Client: What is the target, and where does the binder sit?

Consultant: It is a CID domain-containing protein from the flatworm Macrostomum lignano, possibly just one domain of it. The binder, a nanobody, is modelled against a mostly helical surface. All structures and binding effects here are computed, not measured.

Client: The target sequence is: MRMNALACLEQLMDRLDKMTILEDLLPFLLDISFSDPDIYMAVINIYKRMLTDKKFGLTYNVIATKVLPHLIPYTVNPNLRRDDFRCVMETLNAMWSRLETGRAAQMKLEDADGNDSMDEYE

The starting nanobody is: QVQLVESGGGLVQAGGSLRLSCAASGFTVAYSNMRWYRQAPGKEREWVAAIEGPEGGTYYADSVKGRFTISRDNAKNTVYLQMNSLKPEDTAVYYCNVEYLRNPGDLRYYWGQGTQVTVSA

The two are predicted to dock like this:
């Protein structure tokens, strides 16, 4: 059982370029229970690849409501090694940055629609 | 109530062009993550193009890059798919899709009913 899940994650990583986030990746990834650090890190690395490859579908709505709530509880697991924890935090911080950027951009549009915005910049 | 209505499909000869429209109601296109998908008979639905969020970044499947352009008209609350240099393999029902956050626990994806595009050789 354990070996099959990790093997599936390795196959997903190999095929990532040909998969869509919404149809193929997210339904599978969000259903994974993190039974040990190897499974967790395999999932983290897939998300890291998705963020760096600029695949569509990993939007700030999905990050905030589905991805981060699924990933965050395991960050305090004492079985995470220091190097792995660093990789986890880098990946989650990149997700957080995308969330902040997307919300800030939406707020700028909302301000232009409803507020006097004589400032060209922040 | 969120609604998406596609239009602009039809029959066109290979090498021709069509522009699809997706009229939206119940949400603001300018802030939304909008996408086009297509499904040929007997095949799985496949993603074609996306325009994401207020930043308006555009993305395309490899099979349509350089030929198709997604755009939006925020004043008309409408998303477009300009399809140029059409090929018989582009024949499909084209669907508009939106990612809609009703509340933090309720992320939904809405689909239009589709518009048929047929490209003859």
């Amino acid at each position: 059982m354990r070996m099959n899940a990790l093997a599936c994650l390795e196959q997903l990583m190999d095929r990532l370029d040909k998969m869509t986030i919404l149809e193929d990746l997210l339904p599978f990834l969000l259903d994974i229970s993190f039974s040990d650090p190897d499974i967790y890190m395999a999932v983290i690395n897939i998300y890291k690849r998705m963020l760096t490859d600029k695949k569509f579908g990993l939007t700030y709505n999905v990050i905030a409501t589905k991805v981060l709530p699924h990933l965050i509880p395991y960050t305090v697991n004492p079985n995470l090694r220091r190097d792995d924890f660093r990789c986890v935090m880098e990946t989650l911080n990149a997700m957080w940055s995308r969330l902040e950027t997307g919300r800030a951009a939406q707020m700028k549009l909302e301000d232009a629609d409803g507020n006097d915005s004589m400032d060209e910049y922040e | 109530q969120v609604q998406l209505v596609e239009s602009g499909g039809g029959l066109v000869q290979a090498g021709g062009s069509l522009r699809l429209s997706c009229a939206a109601s119940g949400f603001t296109v300018a802030y939304s993550n909008m996408r086009w998908y297509r499904q040929a008979p007997g095949k799985e639905r496949e993603w074609v193009a996306a325009i994401e969020g207020p930043e308006g970044g555009t993305y395309y499947a490899d099979s349509v890059k350089g030929r198709f352009t997604i755009s939006r008209d925020n004043a008309k609350n409408t998303v477009y798919l300009q399809m140029n240099s059409l090929k018989p393999e582009d024949t499909a029902v084209y669907y508009c899709n939106v990612e809609y956050l009703r509340n933090p626990g309720d992320l939904r994806y809405y689909w239009g009913q589709g518009t048929q595009v047929t490209v003859s050789a």

Numbering is sequential along each chain, with no antibody scheme. What touches what?

Consultant: In CDR1, Y31 lies against target Q106, L109 and E110 and hydrogen bonds to D113. In CDR2, P54 rests on target A105, Q106 and L109. Binder R35, W47, A50 and Y59 surround target F56. In CDR3, E99 hydrogen bonds to target T59 and N61, while L101 and L107 cover the stretch from N61 to K66. This is our first template, the best design so far, against which a variant is judged.

Client: What does E52T+Y59F+L101V+P104N do?

Consultant: It ranks far lower. Binder Y59 loses its hydroxyl beside target F56, and L101 shortens over N61 and T65; E52 and P104 only graze the target to begin with. No reliable pose emerges, so the new contacts are unknown.

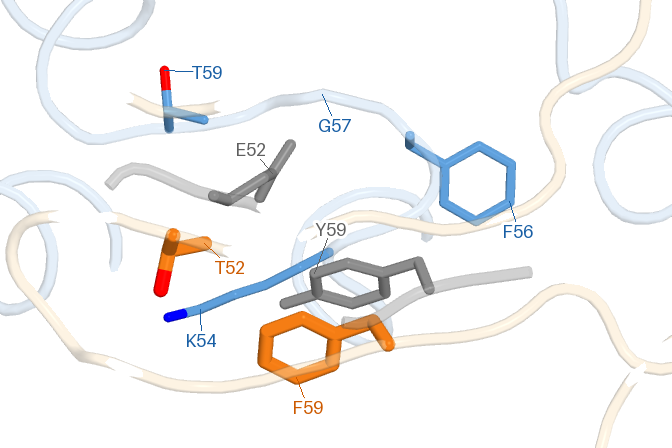
Y59F and E52T near target K54, F56, G57 and T59, with old side chains gray, new ones orange and target residues blue. In every panel, a dashed line is a polar contact in that particular model; the text counts only contacts that most of the models share.

Client: And A50K+Y59N+L101F+L107F?

Consultant: The calculation strongly disfavors it and cannot place it with confidence. Polar side chains replace A50 and Y59 against target F56, and rings replace both CDR3 leucines. Either a poorer match to F56 or crowding near target N61 could be responsible.

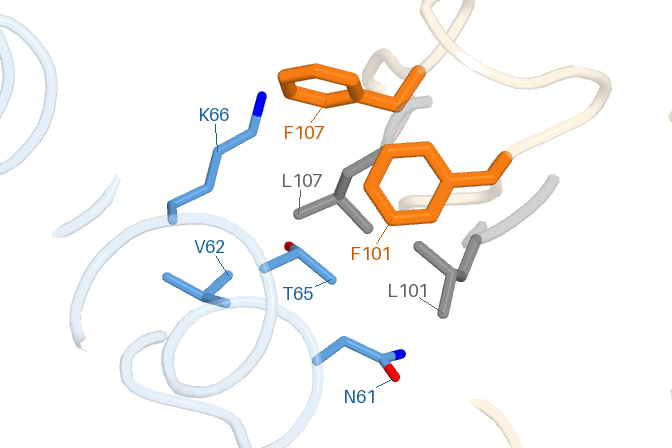
L101F and L107F, overlaid on the template's pose, with target N61, V62, T65 and K66.

Client: What about Y31K+N33L+E52M+L101F?

Consultant: It is predicted to be very harmful, and its pose is uncertain. Lysine might complement target E110 and D113, but it lacks the broad ring that Y31 lays against L109. The other replacements, near target T59 and N61, may matter as much.

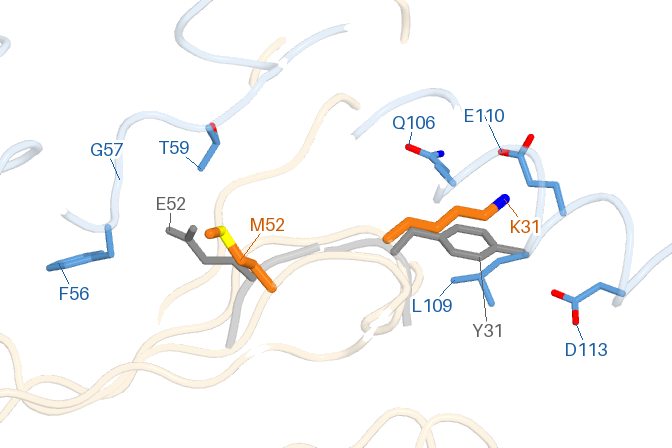
E52M and Y31K, overlaid on the template's pose, with target F56, T59, L109, E110 and D113.

Client: How does P54A+P104Q fare?

Consultant: It ranks higher and becomes the template. Alanine only brushes target A105, Q106 and L109, and Q104 in CDR3 has no lasting contact. Binder R35, A50 and Y59 leave target F56, while the framework engages: E44 meets target I21, E46 meets T20, and W47 forms a backbone hydrogen bond with T20. Removing the prolines may let the loops settle differently, though neither replacement can be credited alone.

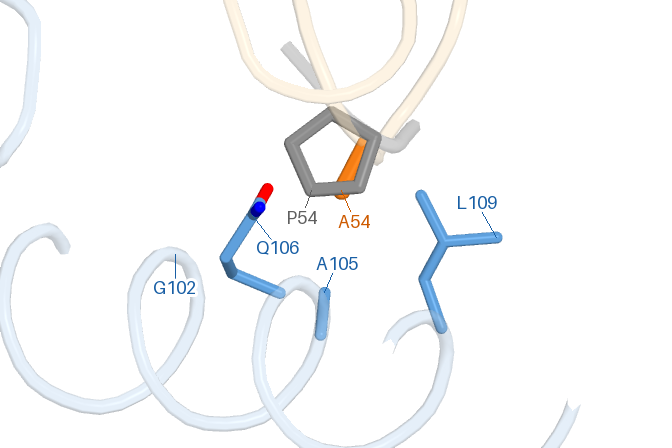
P54A with target G102, A105, Q106 and L109.

Client: From there, A54D+Y59F?

Consultant: That ranks much lower, with no dependable pose. Aspartate brings a charge beside the nonpolar target A105 and L109, which may be costly. Binder Y59, now against target K54, also loses its hydroxyl.

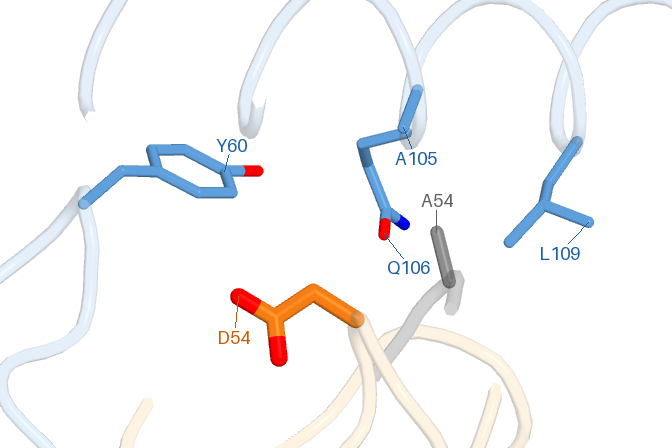
A54D with target Y60, A105, Q106 and L109.

Client: What happens with A30V+N33D+L101F?

Consultant: It is heavily disfavored. The replacements add bulk near target L109, a charge against T59 and a ring against N61, but the model cannot settle the complex. L101F keeps appearing in poor variants, though always in company.

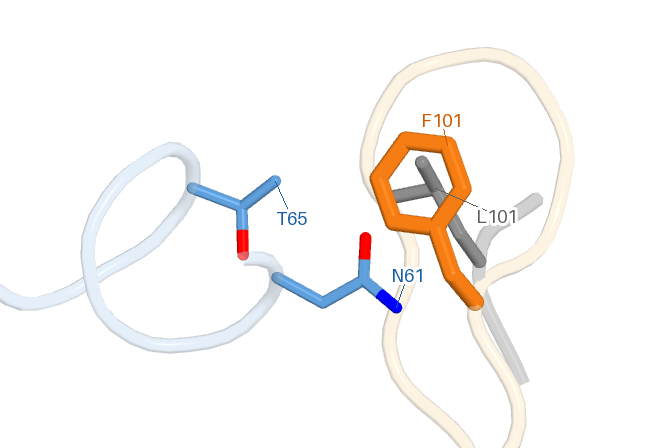
L101F with target N61 and T65.

Client: And E55N+L101I+G105R+L107F?

Consultant: The prediction is a large loss. Binder E55 and G105 only skim target A105 and T65, respectively, while the leucines rest on N61 and, for L107, V62. Reshaping them and replacing a flexible glycine could distort CDR3, but there is no trustworthy pose to confirm it.

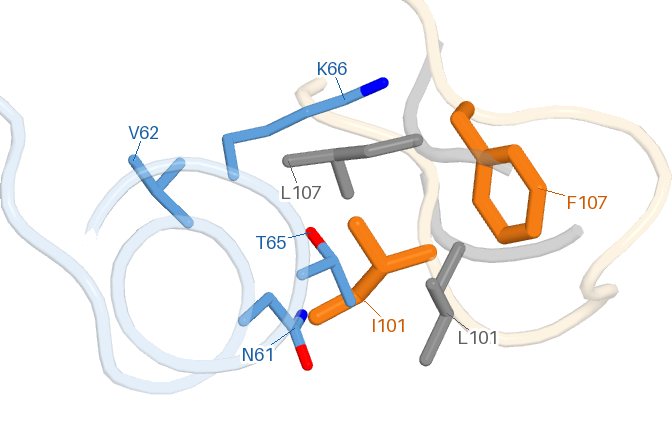
L107F and L101I, overlaid on the template's pose, with target N61, V62, T65 and K66.

Client: What of R35E+A54P+Y59R?

Consultant: It ranks far lower. The pose shifts: E35 in CDR1 forms a salt bridge with target K18, R59 forms one with D53, and proline regains its fuller contact with A105, Q106 and L109. Binder Y37 and R45 reach target M19 and W47 meets K18, while the framework leaves T20 and I21. These contacts do not explain the drop, and new salt bridges evidently guarantee nothing.

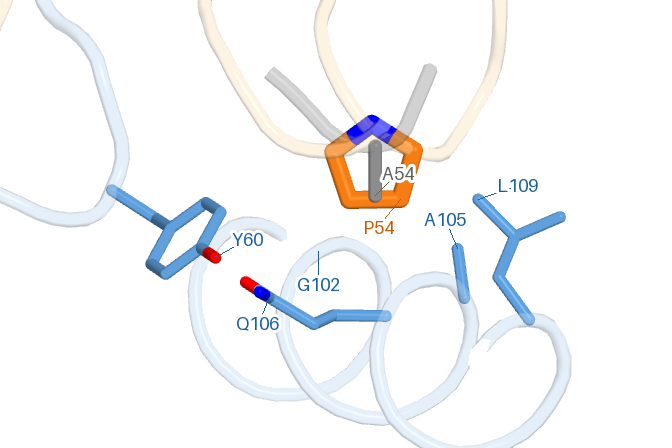
A54P with target Y60, G102, A105, Q106 and L109.

Client: How about A54V+Y59R+L107M+Y109R?

Consultant: The calculation strongly disfavors it and leaves its placement unresolved. Arginines replace tyrosines near target K54 and V62, and the first might be repelled by that lysine. Valine beside target A105 and methionine over N61 and V62 also change the shapes presented.

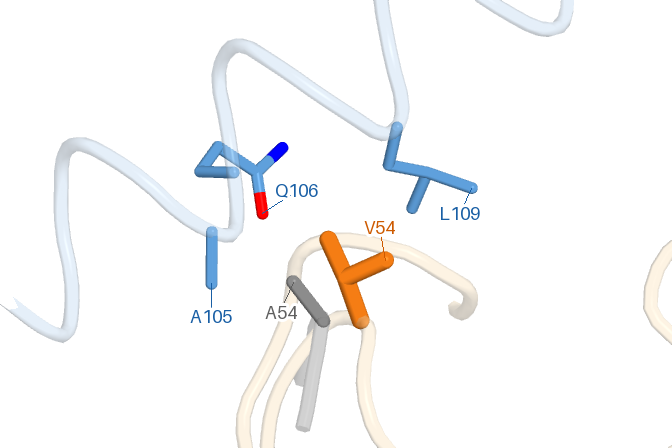
A54V, overlaid on the template's pose, with target A105, Q106 and L109.

Client: And Y31I+N33D+Y59F?

Consultant: It is predicted to be very harmful, with no credible pose. Isoleucine cannot make the hydrogen bond from Y31 to target D113, a plausible cost, though the side chains against target T59 and K54 change too.

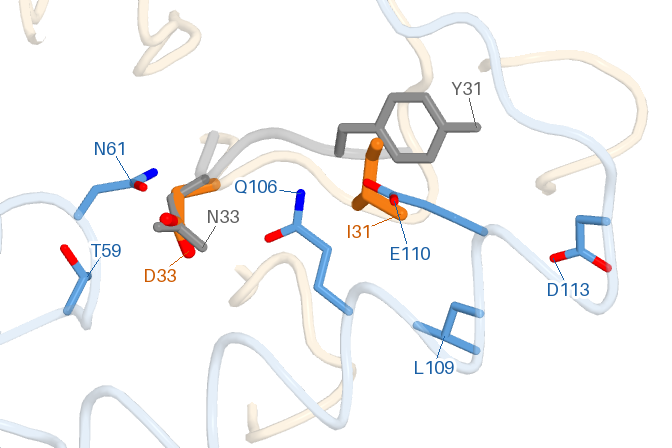
Y31I and N33D with target T59, N61, Q106, L109, E110 and D113.

Client: What about Y31I+N33D+Y109N?

Consultant: This also ranks far lower and cannot be placed reliably. Binder Y59 stays, while Y109, only lightly touching target V62, goes. Suspicion falls on the shared pair, Y31I+N33D, without separating the two.

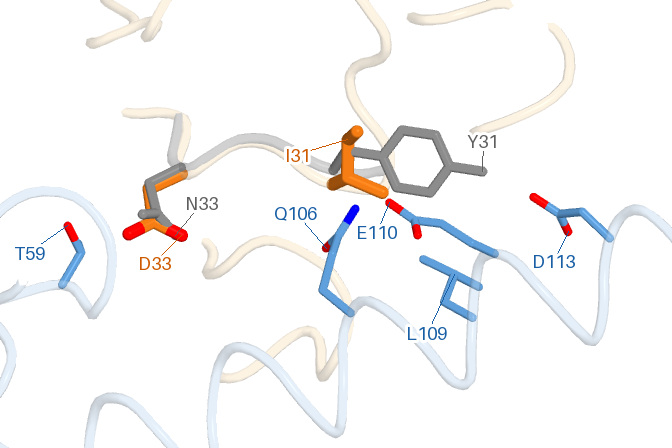
Y31I and N33D, overlaid on the template's pose, with target T59, Q106, L109, E110 and D113.

Client: What does A30Q+E52Q+A54V give?

Consultant: A much lower rank, and an uncertain pose. In this template, E52 in CDR2 forms a salt bridge with target K54, which neutral glutamine cannot keep. The larger side chains at binder 30 and 54, both near target L109, may contribute.

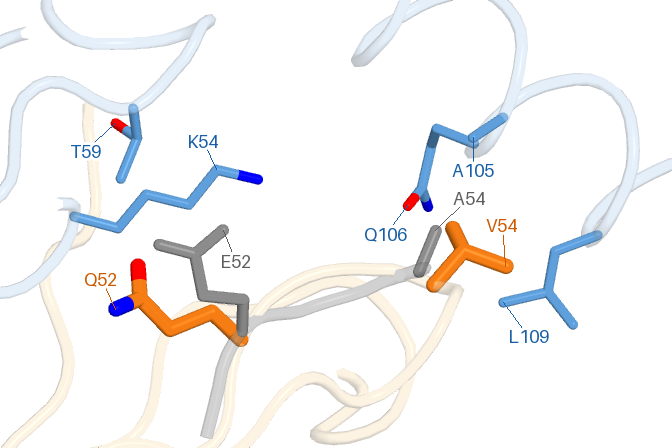
E52Q and A54V, overlaid on the template's pose, with target K54, T59, A105, Q106 and L109.

Client: And A30R+S32N+N33E+Y59F?

Consultant: It is favored and becomes the template. Where alanine only grazed target L109, R30 lies along it and forms a salt bridge with D113. That suits arginine, with its long stem and charged tip, and may explain the gain, although it is not isolated. Binder N32 has no lasting contact, E33 stays on target T59, and F59 covers K55 as well as K54. Binder W111 gains target E23, and E44 leaves I21. So Y59F, seen earlier in poor variants, can be accommodated.

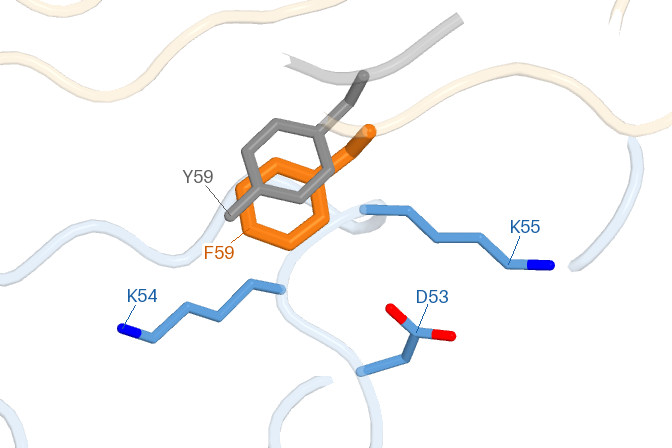
Y59F with target D53, K54 and K55.

Client: How does F27R+E99W+Y109K compare?

Consultant: It is strongly disfavored, and no convincing pose remains. Bulky tryptophan replaces the glutamate that hydrogen bonds to target T59, a likely cost. Binder F27 has no steady target contact but may support the CDR1 fold, and Y109 only brushes target V62.

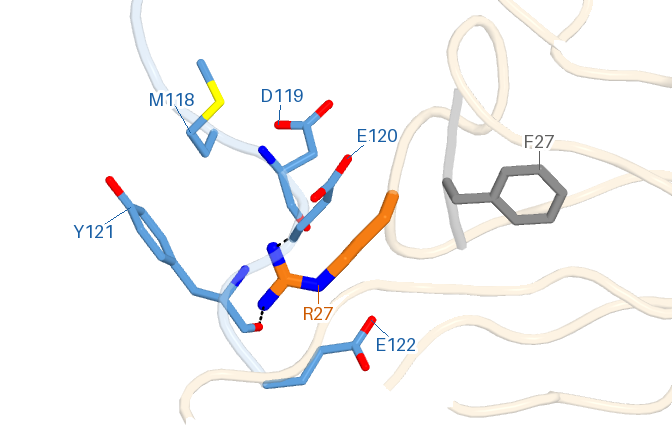
F27R with target M118, D119, E120, Y121 and E122.

Client: What about G26D+F59Y?

Consultant: It ranks lower. Position 26 in CDR1 makes no lasting contact either way, and tyrosine keeps target K54 but loses K55. Binder A54 also leaves target L109, and E55 loses a salt bridge with K54. That thinner CDR2 contact may account for the decline.

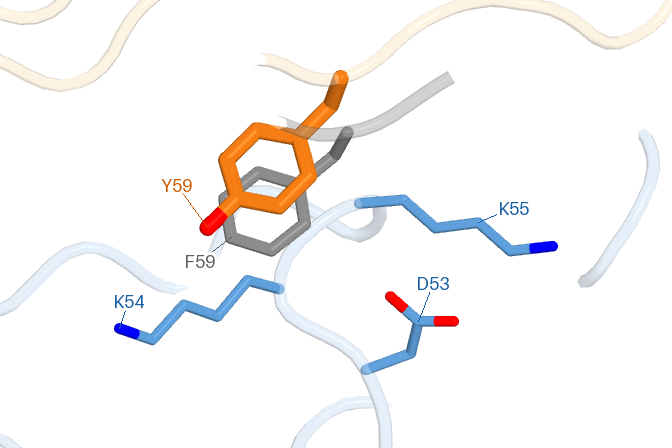
F59Y with target D53, K54 and K55.

Client: And E52G+F59Y?

Consultant: It is predicted to be very harmful. Tyrosine here keeps both target K54 and K55, but glycine gives up the salt bridge with K54. Binder W47 leaves target K55, and E55 moves from A105 to G102. Like the variant containing E52Q, this suggests that K54 wants an acidic partner at binder 52.

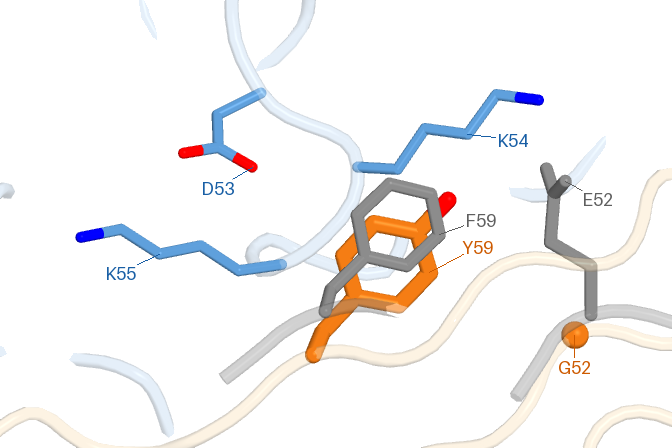
F59Y and E52G with target D53, K54 and K55.

Client: What does G26D+R35A+F59Y do?

Consultant: It ranks higher and becomes the template. Since G26D+F59Y alone ranks lower, R35A makes the difference in this background. Arginine only skimmed target G57 and T59; A35 and D26 have no steady contact, and Y59 keeps target K54 but not K55. The pose shifts, with binder E33 leaving target T59 for a salt bridge with K18. Binder Y37 and R45 settle on target M19, while R45 and W111 leave E23. Removing a long positive side chain may let K18 approach. The variant containing R35E also reaches K18 and M19 yet ranks far lower, so those contacts alone are not enough.

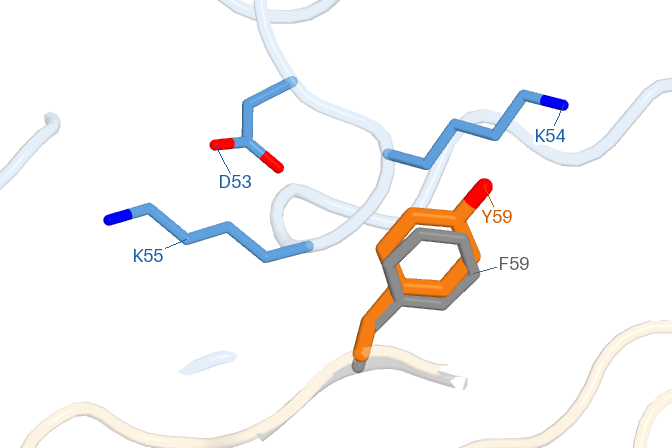
F59Y with target D53, K54 and K55.

Client: Which design is best overall?

Consultant: That one, which carries G26D+A30R+S32N+N33E+R35A+P54A+P104Q relative to the start. It ranks far higher than the starting nanobody, and its predicted interface is confident.

Its sequence is: QVQLVESGGGLVQAGGSLRLSCAASDFTVRYNEMAWYRQAPGKEREWVAAIEGAEGGTYYADSVKGRFTISRDNAKNTVYLQMNSLKPEDTAVYYCNVEYLRNQGDLRYYWGQGTQVTVSA

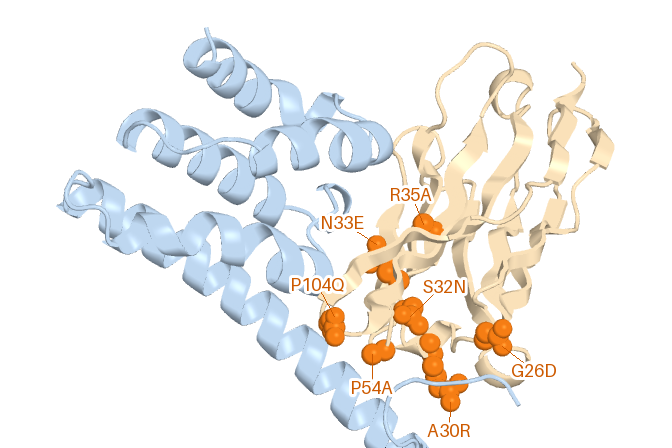
The final complex, with the target pale blue, the binder pale orange and side chains that differ from the start as orange spheres.

Client: So what does this target want from a binder?

Consultant: The predictions favor arginine at 30 and tyrosine at 31, each covering target L109 and offering a polar tip to D113. They favor glutamates facing the target's lysines, with E33 at K18 and E52 and E55 at K54, and an aromatic ring at 59 against K54. Alanine suits 35, and also 54, beside target A105 and Q106. In CDR3, the favored designs keep E99 hydrogen bonding to target T59, with L101 and L107 over N61. The framework contributes too: Y37, R45 and W111 gather on target M19, and W47 lies against K18 and K55 with a backbone hydrogen bond to D17. Binder E46 sits near that same aspartate, a possible repulsion.

The calculation disfavors variants that remove the acid at 52, replace Y31, E99 or the CDR3 leucines, or put aspartate at 33, valine or aspartate at 54, or arginine at 59. Those replacements all come in combinations, so each is a caution rather than an established cause.